# Side-chain preferences of a minibinder against a bacterial response regulator

The binder covered a patch of helices and loops on a bacterial response regulator, where aromatic and aliphatic side chains lie beside polar and charged ones. The starting design was a 68-residue minibinder that met this surface with two helices.

Target sequence: MKKILIVDDSVSIANAMRRALESLRYEVETLHESATFFDGRVTAFDPDLLILDINMPRFDGFYVLEMAKKINTCPRAKFLMCSTKIFEQDLNRARSLGADDFLIKPFNAAELTAKISALIGPP

Starting design: MTRAERIAERRERRLARELIRIAREFSRKKSSGEATPADEERFLRAVQRLNDIIYLKRRLREARRRAA

Predicted starting complex, target first:
Amino acid sequence: MKKILIVDDSVSIANAMRRALESLRYEVETLHESATFFDGRVTAFDPDLLILDINMPRFDGFYVLEMAKKINTCPRAKFLMCSTKIFEQDLNRARSLGADDFLIKPFNAAELTAKISALIGPP
Amino acid sequence: MTRAERIAERRERRLARELIRIAREFSRKKSSGEATPADEERFLRAVQRLNDIIYLKRRLREARRRAA
Repeated sequence: MKKILIVDDSVSIANAMRRALESLRYEVETLHESATFFDGRVTAFDPDLLILDINMPRFDGFYVLEMAKKINTCPRAKFLMCSTKIFEQDLNRARSLGADDFLIKPFNAAELTAKISALIGPP
Repeated sequence: MTRAERIAERRERRLARELIRIAREFSRKKSSGEATPADEERFLRAVQRLNDIIYLKRRLREARRRAA
């Protein structure tokens, strides 16, 4: 069973994504505070995919991505970045830091599912 | 659970508590613009130590299951 971690400070958005992905039989966890990303729970969960929101307080998504790669946290995971506003500079930065793909808010369940299937396959 | 697994669990708890304190301080400093490269290095080292023990625990558990 494929494991997905959603890191997004919007509880309502994270829960909507979780419900959609759980209905497709993925194992899903959510994290609403990026400051706790490195406290061991993510490492122990060992996700196949991280859906990582960019705009978060304290540690933004770029910082989480960069540090996770630097210290090899979740080395097998694919990183799907998520944001409401993406400029070309942001896309280039995320790619240089090791992101695998991007998803622009708002999106529907079909768009979310298509991105996930392309990155990690079926559940 | 093996003796090695119990030792790793105790280390994990100790490292996790230390990391919580370091992470809270670093997060606050980063938000206020006061964080230094040394602060970041201390934070990342603490994370790496915790990650290492979590991975070790997984390997020890897997080895026990294969031996059973």

All structures and binding effects described here were computed, and none was measured. Each design was made from the running best and compared with it. Mutations always refer to the binder, and target residues are identified as such.

## 1. Leu19Tyr + Ser27Trp + Leu50Ala

Leu19Tyr + Ser27Trp + Leu50Ala gave far weaker predicted binding. Leu19 and Leu50 had rested against target Asp39 from opposite helices, while Ser27 grazed target Ala35 and Arg58. Tryptophan may have been too bulky, but the new complex was too uncertain to show this.

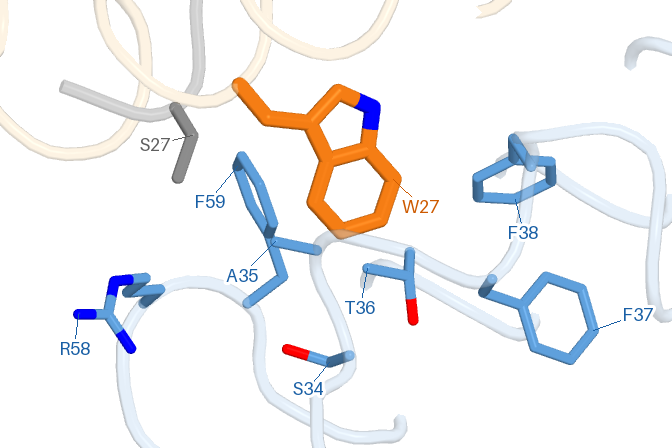
Ser27Trp near target Ala35, Arg58 and Phe59, with the old side chain gray, the new one orange and target residues blue. Each close-up shows one of several predicted models, with close polar atoms joined by dashes; some don't hold up in repeat predictions, and the text doesn't count them.

## 2. Ser31Val + Phe43Leu + Asn51Asp

Predicted binding fell sharply with Ser31Val + Phe43Leu + Asn51Asp, and no reliable pose emerged. Ser31 had only brushed target Arg58, but Phe43 had packed against target Phe38 and Phe59, and Asn51 had hydrogen-bonded to target Thr43 and Thr73. Leucine lacks the aromatic face and aspartate the amide donor, so either loss could have mattered.

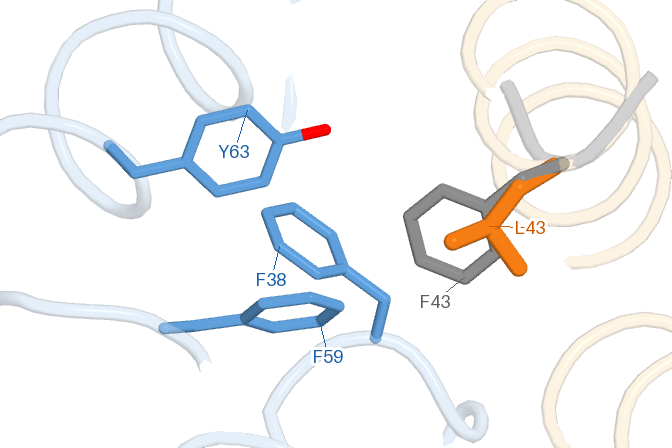
Phe43Leu, overlaid on the earlier pose, beside target Phe38, Phe59 and Tyr63.

## 3. Glu40Gln + Phe43Leu + Arg58Leu

Glu40Gln + Phe43Leu + Arg58Leu made predicted binding much weaker, leaving the binder's placement unresolved. Besides removing the Phe43 ring, it neutralized Glu40, a hydrogen-bond partner of target Tyr63. Binder Arg58 had bonded to the backbone of target Thr43 and Ala44, which a leucine side chain cannot do.

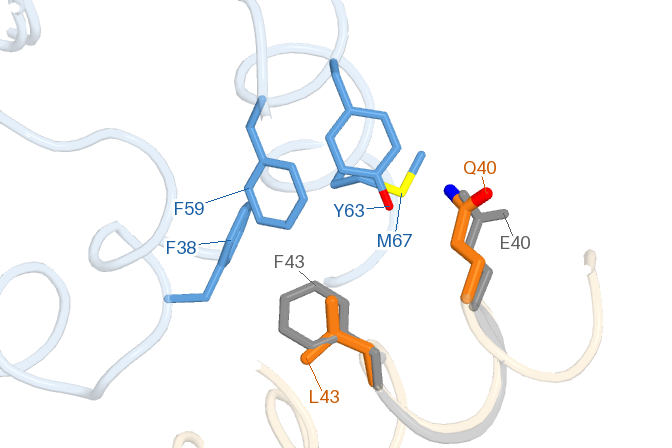
Phe43Leu and Glu40Gln, overlaid on the earlier pose, near target Phe38, Phe59 and Tyr63.

## 4. Ser32Ala + Ile54Ala + Tyr55Arg

With Ser32Ala + Ile54Ala + Tyr55Arg, predicted binding was far weaker and the pose uncertain. Ser32 had made no lasting contact, and Tyr55 had leaned on target Thr43. Ile54 had covered target Gly40, Thr43 and Ala44, small residues that alanine would probably struggle to reach.

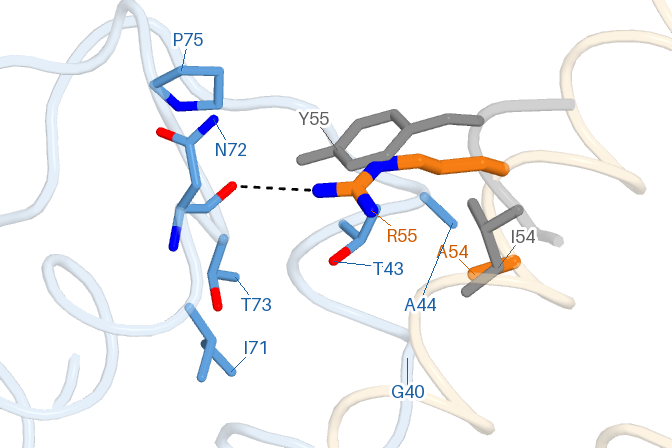
Ile54Ala and Tyr55Arg near target Gly40, Thr43, Ala44 and Thr73.

## 5. Leu44Glu + Ile54Val + Tyr55Asn

Much weaker predicted binding followed Leu44Glu + Ile54Val + Tyr55Asn. Leu44 had lain against target Met67, Lys70 and Ile71, a largely hydrocarbon surface where burying a carboxylate should be costly despite the lysine. The other mutations shrank side chains over target Thr43. Without a dependable model, these effects could not be separated.

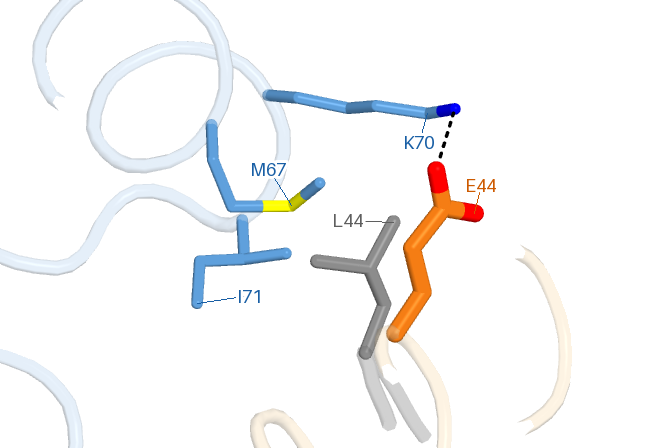
Leu44Glu beside target Met67, Lys70 and Ile71.

## 6. Phe26Tyr + Ser27Lys + Tyr55Gln

Phe26Tyr + Ser27Lys + Tyr55Gln also weakened predicted binding greatly and gave no credible pose. Phe26 gained a hydroxyl where it had packed against target Phe59 and Tyr63, and Tyr55 lost the ring that met target Thr43. Lys27 may have brought an unwelcome positive charge near target Arg58.

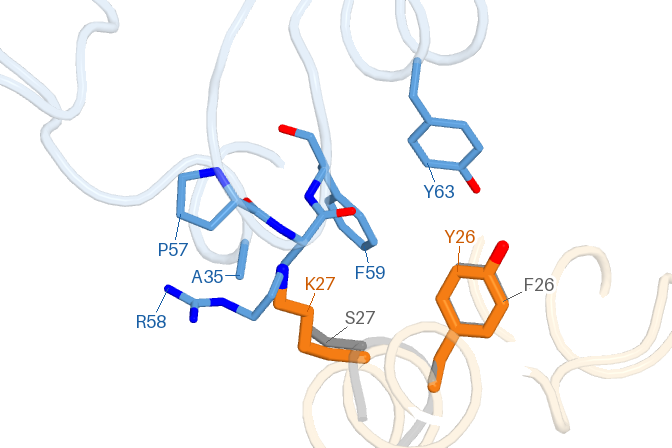
Ser27Lys and Phe26Tyr, overlaid on the earlier pose, near target Arg58, Phe59 and Tyr63.

## 7. Phe26Tyr + Leu50Ala + Tyr55Lys

For Phe26Tyr + Leu50Ala + Tyr55Lys, predicted binding was far weaker, with the docking again in doubt. The mutations affected packing on target Phe59 and Tyr63, Asp39, and Thr43, respectively. Phe26Tyr and Leu50Ala had each appeared in an earlier weakened design, which made them suspect without establishing a cause.

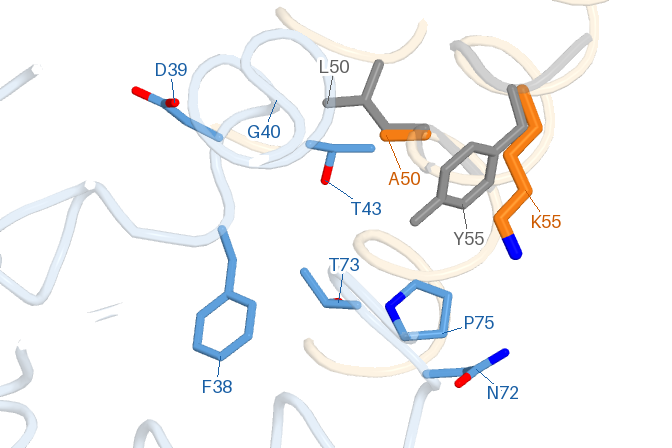
Tyr55Lys and Leu50Ala, overlaid on the earlier pose, near target Asp39, Thr43 and Thr73.

## 8. Ser31Thr + Ile54Val + Tyr55Leu

Ser31Thr + Ile54Val + Tyr55Leu yielded weaker predicted binding, though the drop was less severe. Thr31 added a methyl group near target Arg58, while Val54 and Leu55 offered smaller nonpolar groups around target Thr43. Reduced coverage was a plausible cause, but the model was too unreliable to confirm it.

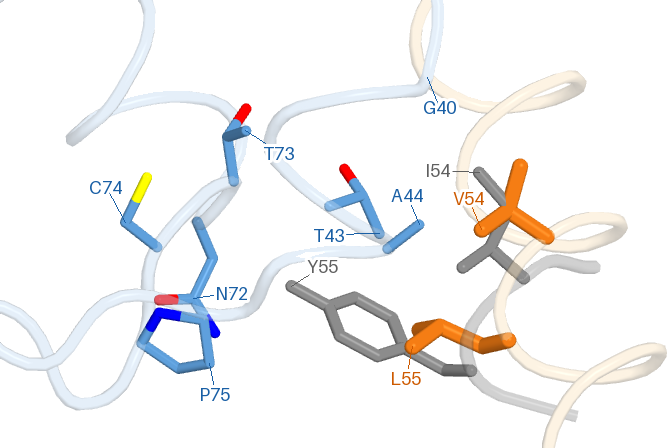
Ile54Val and Tyr55Leu near target Gly40, Thr43 and Ala44.

## 9. Ala23Ser + Lys30His

Ala23Ser + Lys30His gave far stronger predicted binding and became the running best. Ser23 lightly touched target Ala35, whereas the alanine had had no consistent partner. His30 packed against target Phe59 and Tyr63, as Lys30 had. A compact ring may suit these aromatics better than a flexible, charged chain, although the similar contacts did not explain so large a gain, and neither mutation was tested alone.

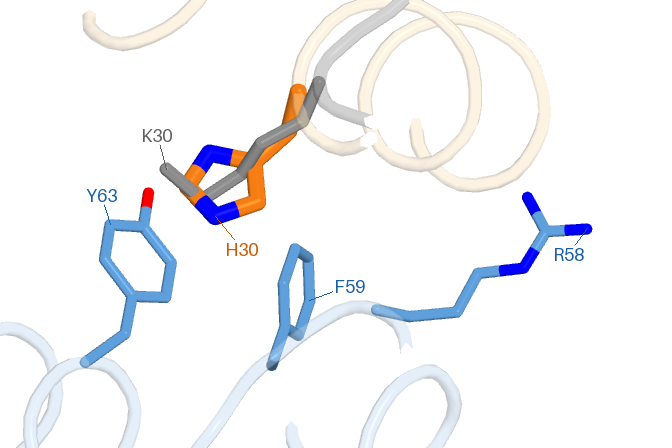
Lys30His beside target Arg58, Phe59 and Tyr63.

## 10. Ala16Ser + Asp39Glu + Tyr55Arg

Predicted binding was stronger with Ala16Ser + Asp39Glu + Tyr55Arg, and all three were carried forward. Binder positions 16 and 39 made no persistent target contact before or after. Arg55 kept the tyrosine's packing on target Thr43 and added hydrogen bonds to the backbone of target Asn72 and Thr73. Its long chain and guanidinium donors suit exposed loop carbonyls, making it the likeliest contributor. The same mutation had accompanied a large loss in design 4, where Ile54 was truncated and the background differed.

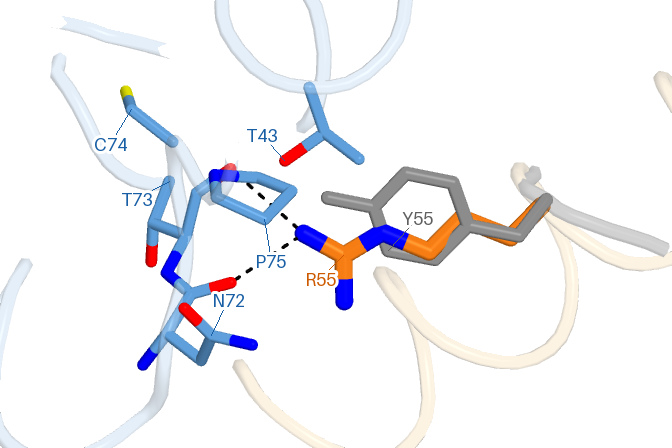
Tyr55Arg beside target Thr43, Asn72 and Thr73.

## 11. Ser27Pro + Arg55Ala

Ser27Pro + Arg55Ala led to weaker predicted binding. In the running best, Ser27 hydrogen-bonded to target Arg58 and touched target Phe59. Proline packed against both and target Ala35, but lost the bond and may have strained the helix. Ala55 gave up all of the arginine's contacts. Elsewhere, Phe26 left target Tyr63, and binder Arg58 lost its backbone bond to target Ala44.

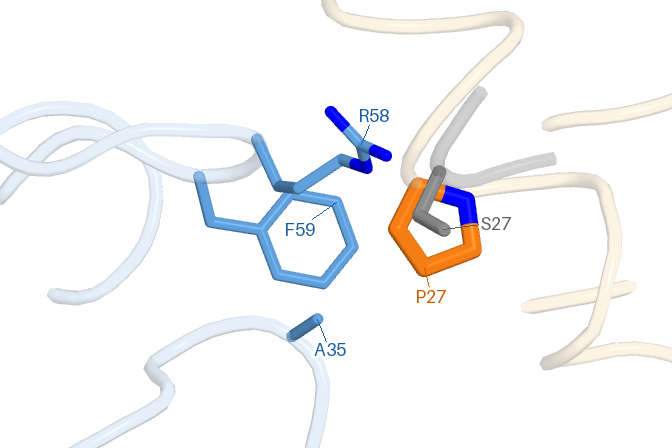
Ser27Pro near target Ala35, Arg58 and Phe59.

## 12. Phe26Trp + Glu40Gln + Asn51His

Under Phe26Trp + Glu40Gln + Asn51His, predicted binding became much weaker and no trustworthy pose remained. Phe26 and Glu40 had both engaged target Tyr63, and Asn51 had bonded to target Thr43 and Thr73. The larger side chains at 26 and 51 may have crowded their sites, and glutamine is generally a poorer hydrogen-bond acceptor than glutamate.

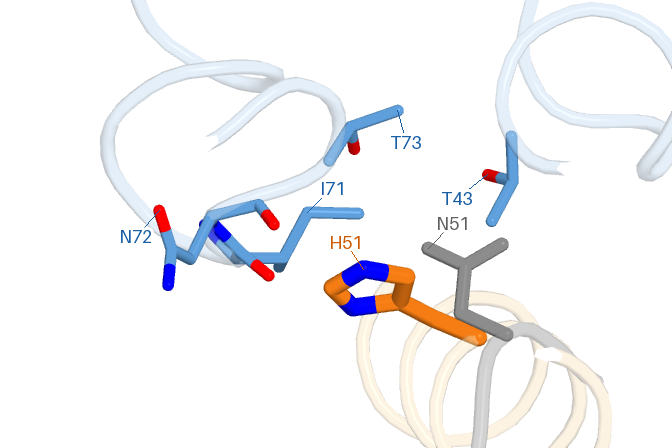
Asn51His near target Thr43, Ile71 and Thr73.

## 13. Ser23His + Leu44Asn + Val47Thr

Ser23His + Leu44Asn + Val47Thr produced far weaker predicted binding. Asn44 kept target Ile71 but lost target Met67 and Lys70, while Thr47 met target Phe38 and Ile71, as valine had. His23 exchanged a light touch on target Ala35 for packing on target Phe38 and Asp39. Binder Gln48 gained contact with target Ile71, and Leu19 lost target Asp39. As in design 5, polar groups on a hydrophobic patch were a likely liability.

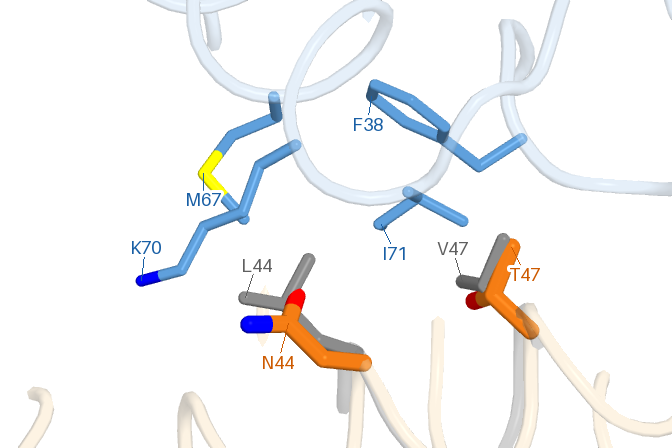
Leu44Asn and Val47Thr against target Phe38, Met67, Lys70 and Ile71.

## 14. Ile20Ala + Ser27Val + Ser31Asn

Stronger predicted binding made Ile20Ala + Ser27Val + Ser31Asn the running best. Position 20 stayed clear of the target, and Asn31 packed against target Arg58, as Ser31 had come to do. Val27 traded the serine's hydrogen bond for packing across target Ala35, Arg58 and Phe59. Pro27 had reached the same residues, so valine may have supplied that fit with less helix strain, though neither was isolated. Leu19 lost contact with target Asp39, suggesting that this contact was dispensable.

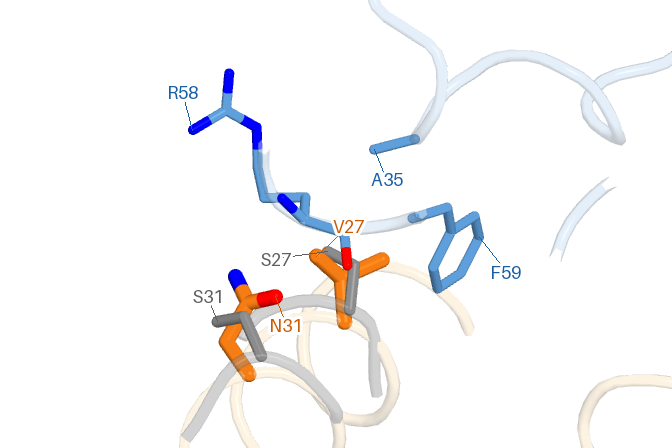
Ser27Val and Ser31Asn near target Ala35, Arg58 and Phe59.

## 15. Ile54Gln + Arg58Phe

Ile54Gln + Arg58Phe left predicted binding far weaker. Gln54 still packed on target Gly40 and Thr43 and bonded to the former's backbone, but lost target Ala44. Binder Arg58 had formed a salt bridge with target Asp46 and a backbone bond to target Ala44; phenylalanine made no stable contact. Arg55 also lost its hold on target Thr43 and Thr73. New contacts from Leu50 to target Asp39 and Gly40, and from Asn51 to target Thr73, evidently did not compensate.

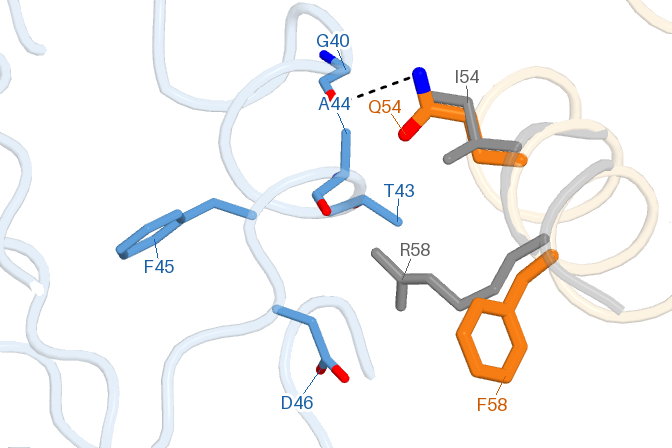
Ile54Gln and Arg58Phe near target Gly40, Thr43, Ala44 and Asp46.

## 16. Asn51Ser + Arg55His + Arg58His

Predicted binding was weaker for Asn51Ser + Arg55His + Arg58His. Ser51 only skimmed target Thr43 and Thr73, losing the asparagine's bond to the former. His55 packed on target Thr43 and Pro75, and His58 on target Ala44, but the backbone bonds and salt bridge disappeared. Leu50 gained packing on target Gly40, while Glu40 lost packing on target Tyr63. The shorter side chains apparently could not reach the same polar partners.

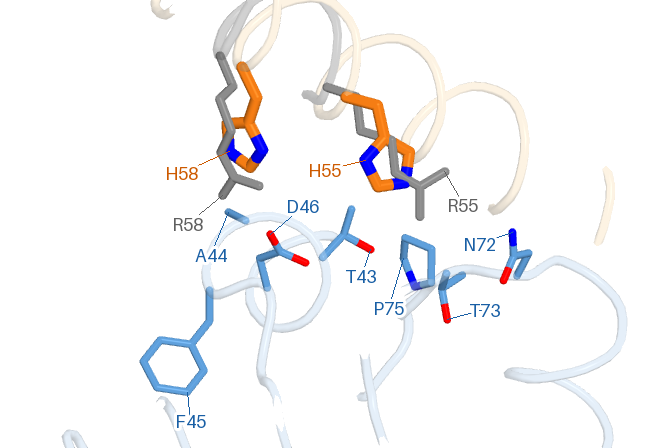
Arg55His and Arg58His near target Thr43, Ala44, Asp46 and Pro75.

## 17. Phe43Leu + Leu50Ile

With Phe43Leu + Leu50Ile, predicted binding was much weaker. Leu43 made no sustained contact where phenylalanine had met target Phe38 and Phe59. Ile50 remained marginal, brushing target Phe38 as well as Asp39 and Gly40. Leu19 regained target Asp39, and Glu40 lost packing on target Tyr63. Every design containing Phe43Leu had suffered a large loss, pointing to the missing ring, although it was never tested alone.

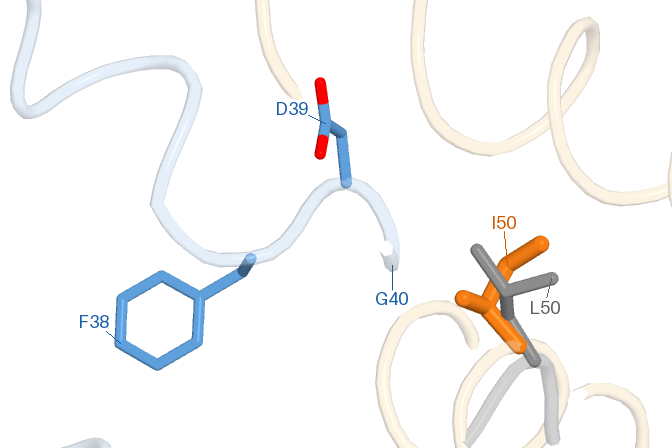
Leu50Ile beside target Phe38, Asp39 and Gly40.

## What the target favored

Design 14 was the best overall, with a confidently modelled interface and far stronger predicted binding than the start. It carried Ala16Ser + Ile20Ala + Ala23Ser + Ser27Val + Lys30His + Ser31Asn + Asp39Glu + Tyr55Arg.

Final design: MTRAERIAERRERRLSRELARISREFVRKHNSGEATPAEEERFLRAVQRLNDIIRLKRRLREARRRAA

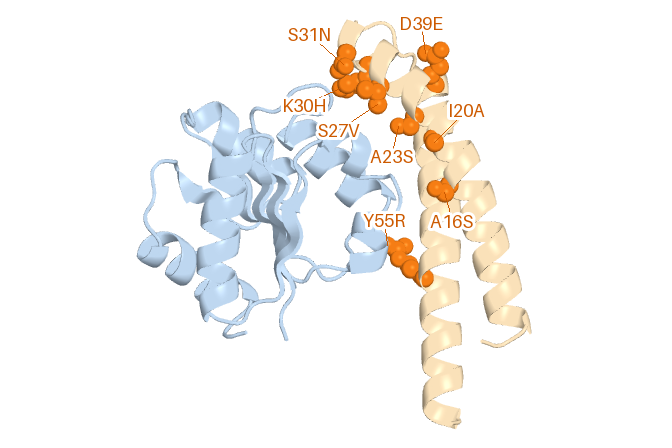
The final complex, with the target pale blue, the binder pale orange and side chains differing from the start shown as orange spheres.

Because mutations came in groups, individual preferences remain inferences. The predictions favored rings against target Phe38, Phe59 and Tyr63, supplied by binder Phe26, Phe43 and His30, the last also bonding to the backbone of target Arg58. Nearby, they favored compact Val27 and Asn31 against target Arg58, and Glu40 as an acceptor for target Tyr63. Aliphatic Leu44 and Val47 suited the patch around target Ile71, and Ile54 covered target Gly40, Thr43 and Ala44.

Along the polar edge, the predictions favored an amide at binder position 51 for target Thr43, and long, positively charged donors at 55 and 58. Arg55 reached the backbone of target Asn72 and Thr73, while binder Arg58 engaged target Ala44 and Asp46. They argued against removing the ring at binder position 43, enlarging it at 26, placing polar groups at 44, 47 or 54, shrinking Ile54, or replacing Asn51 or either of those arginines.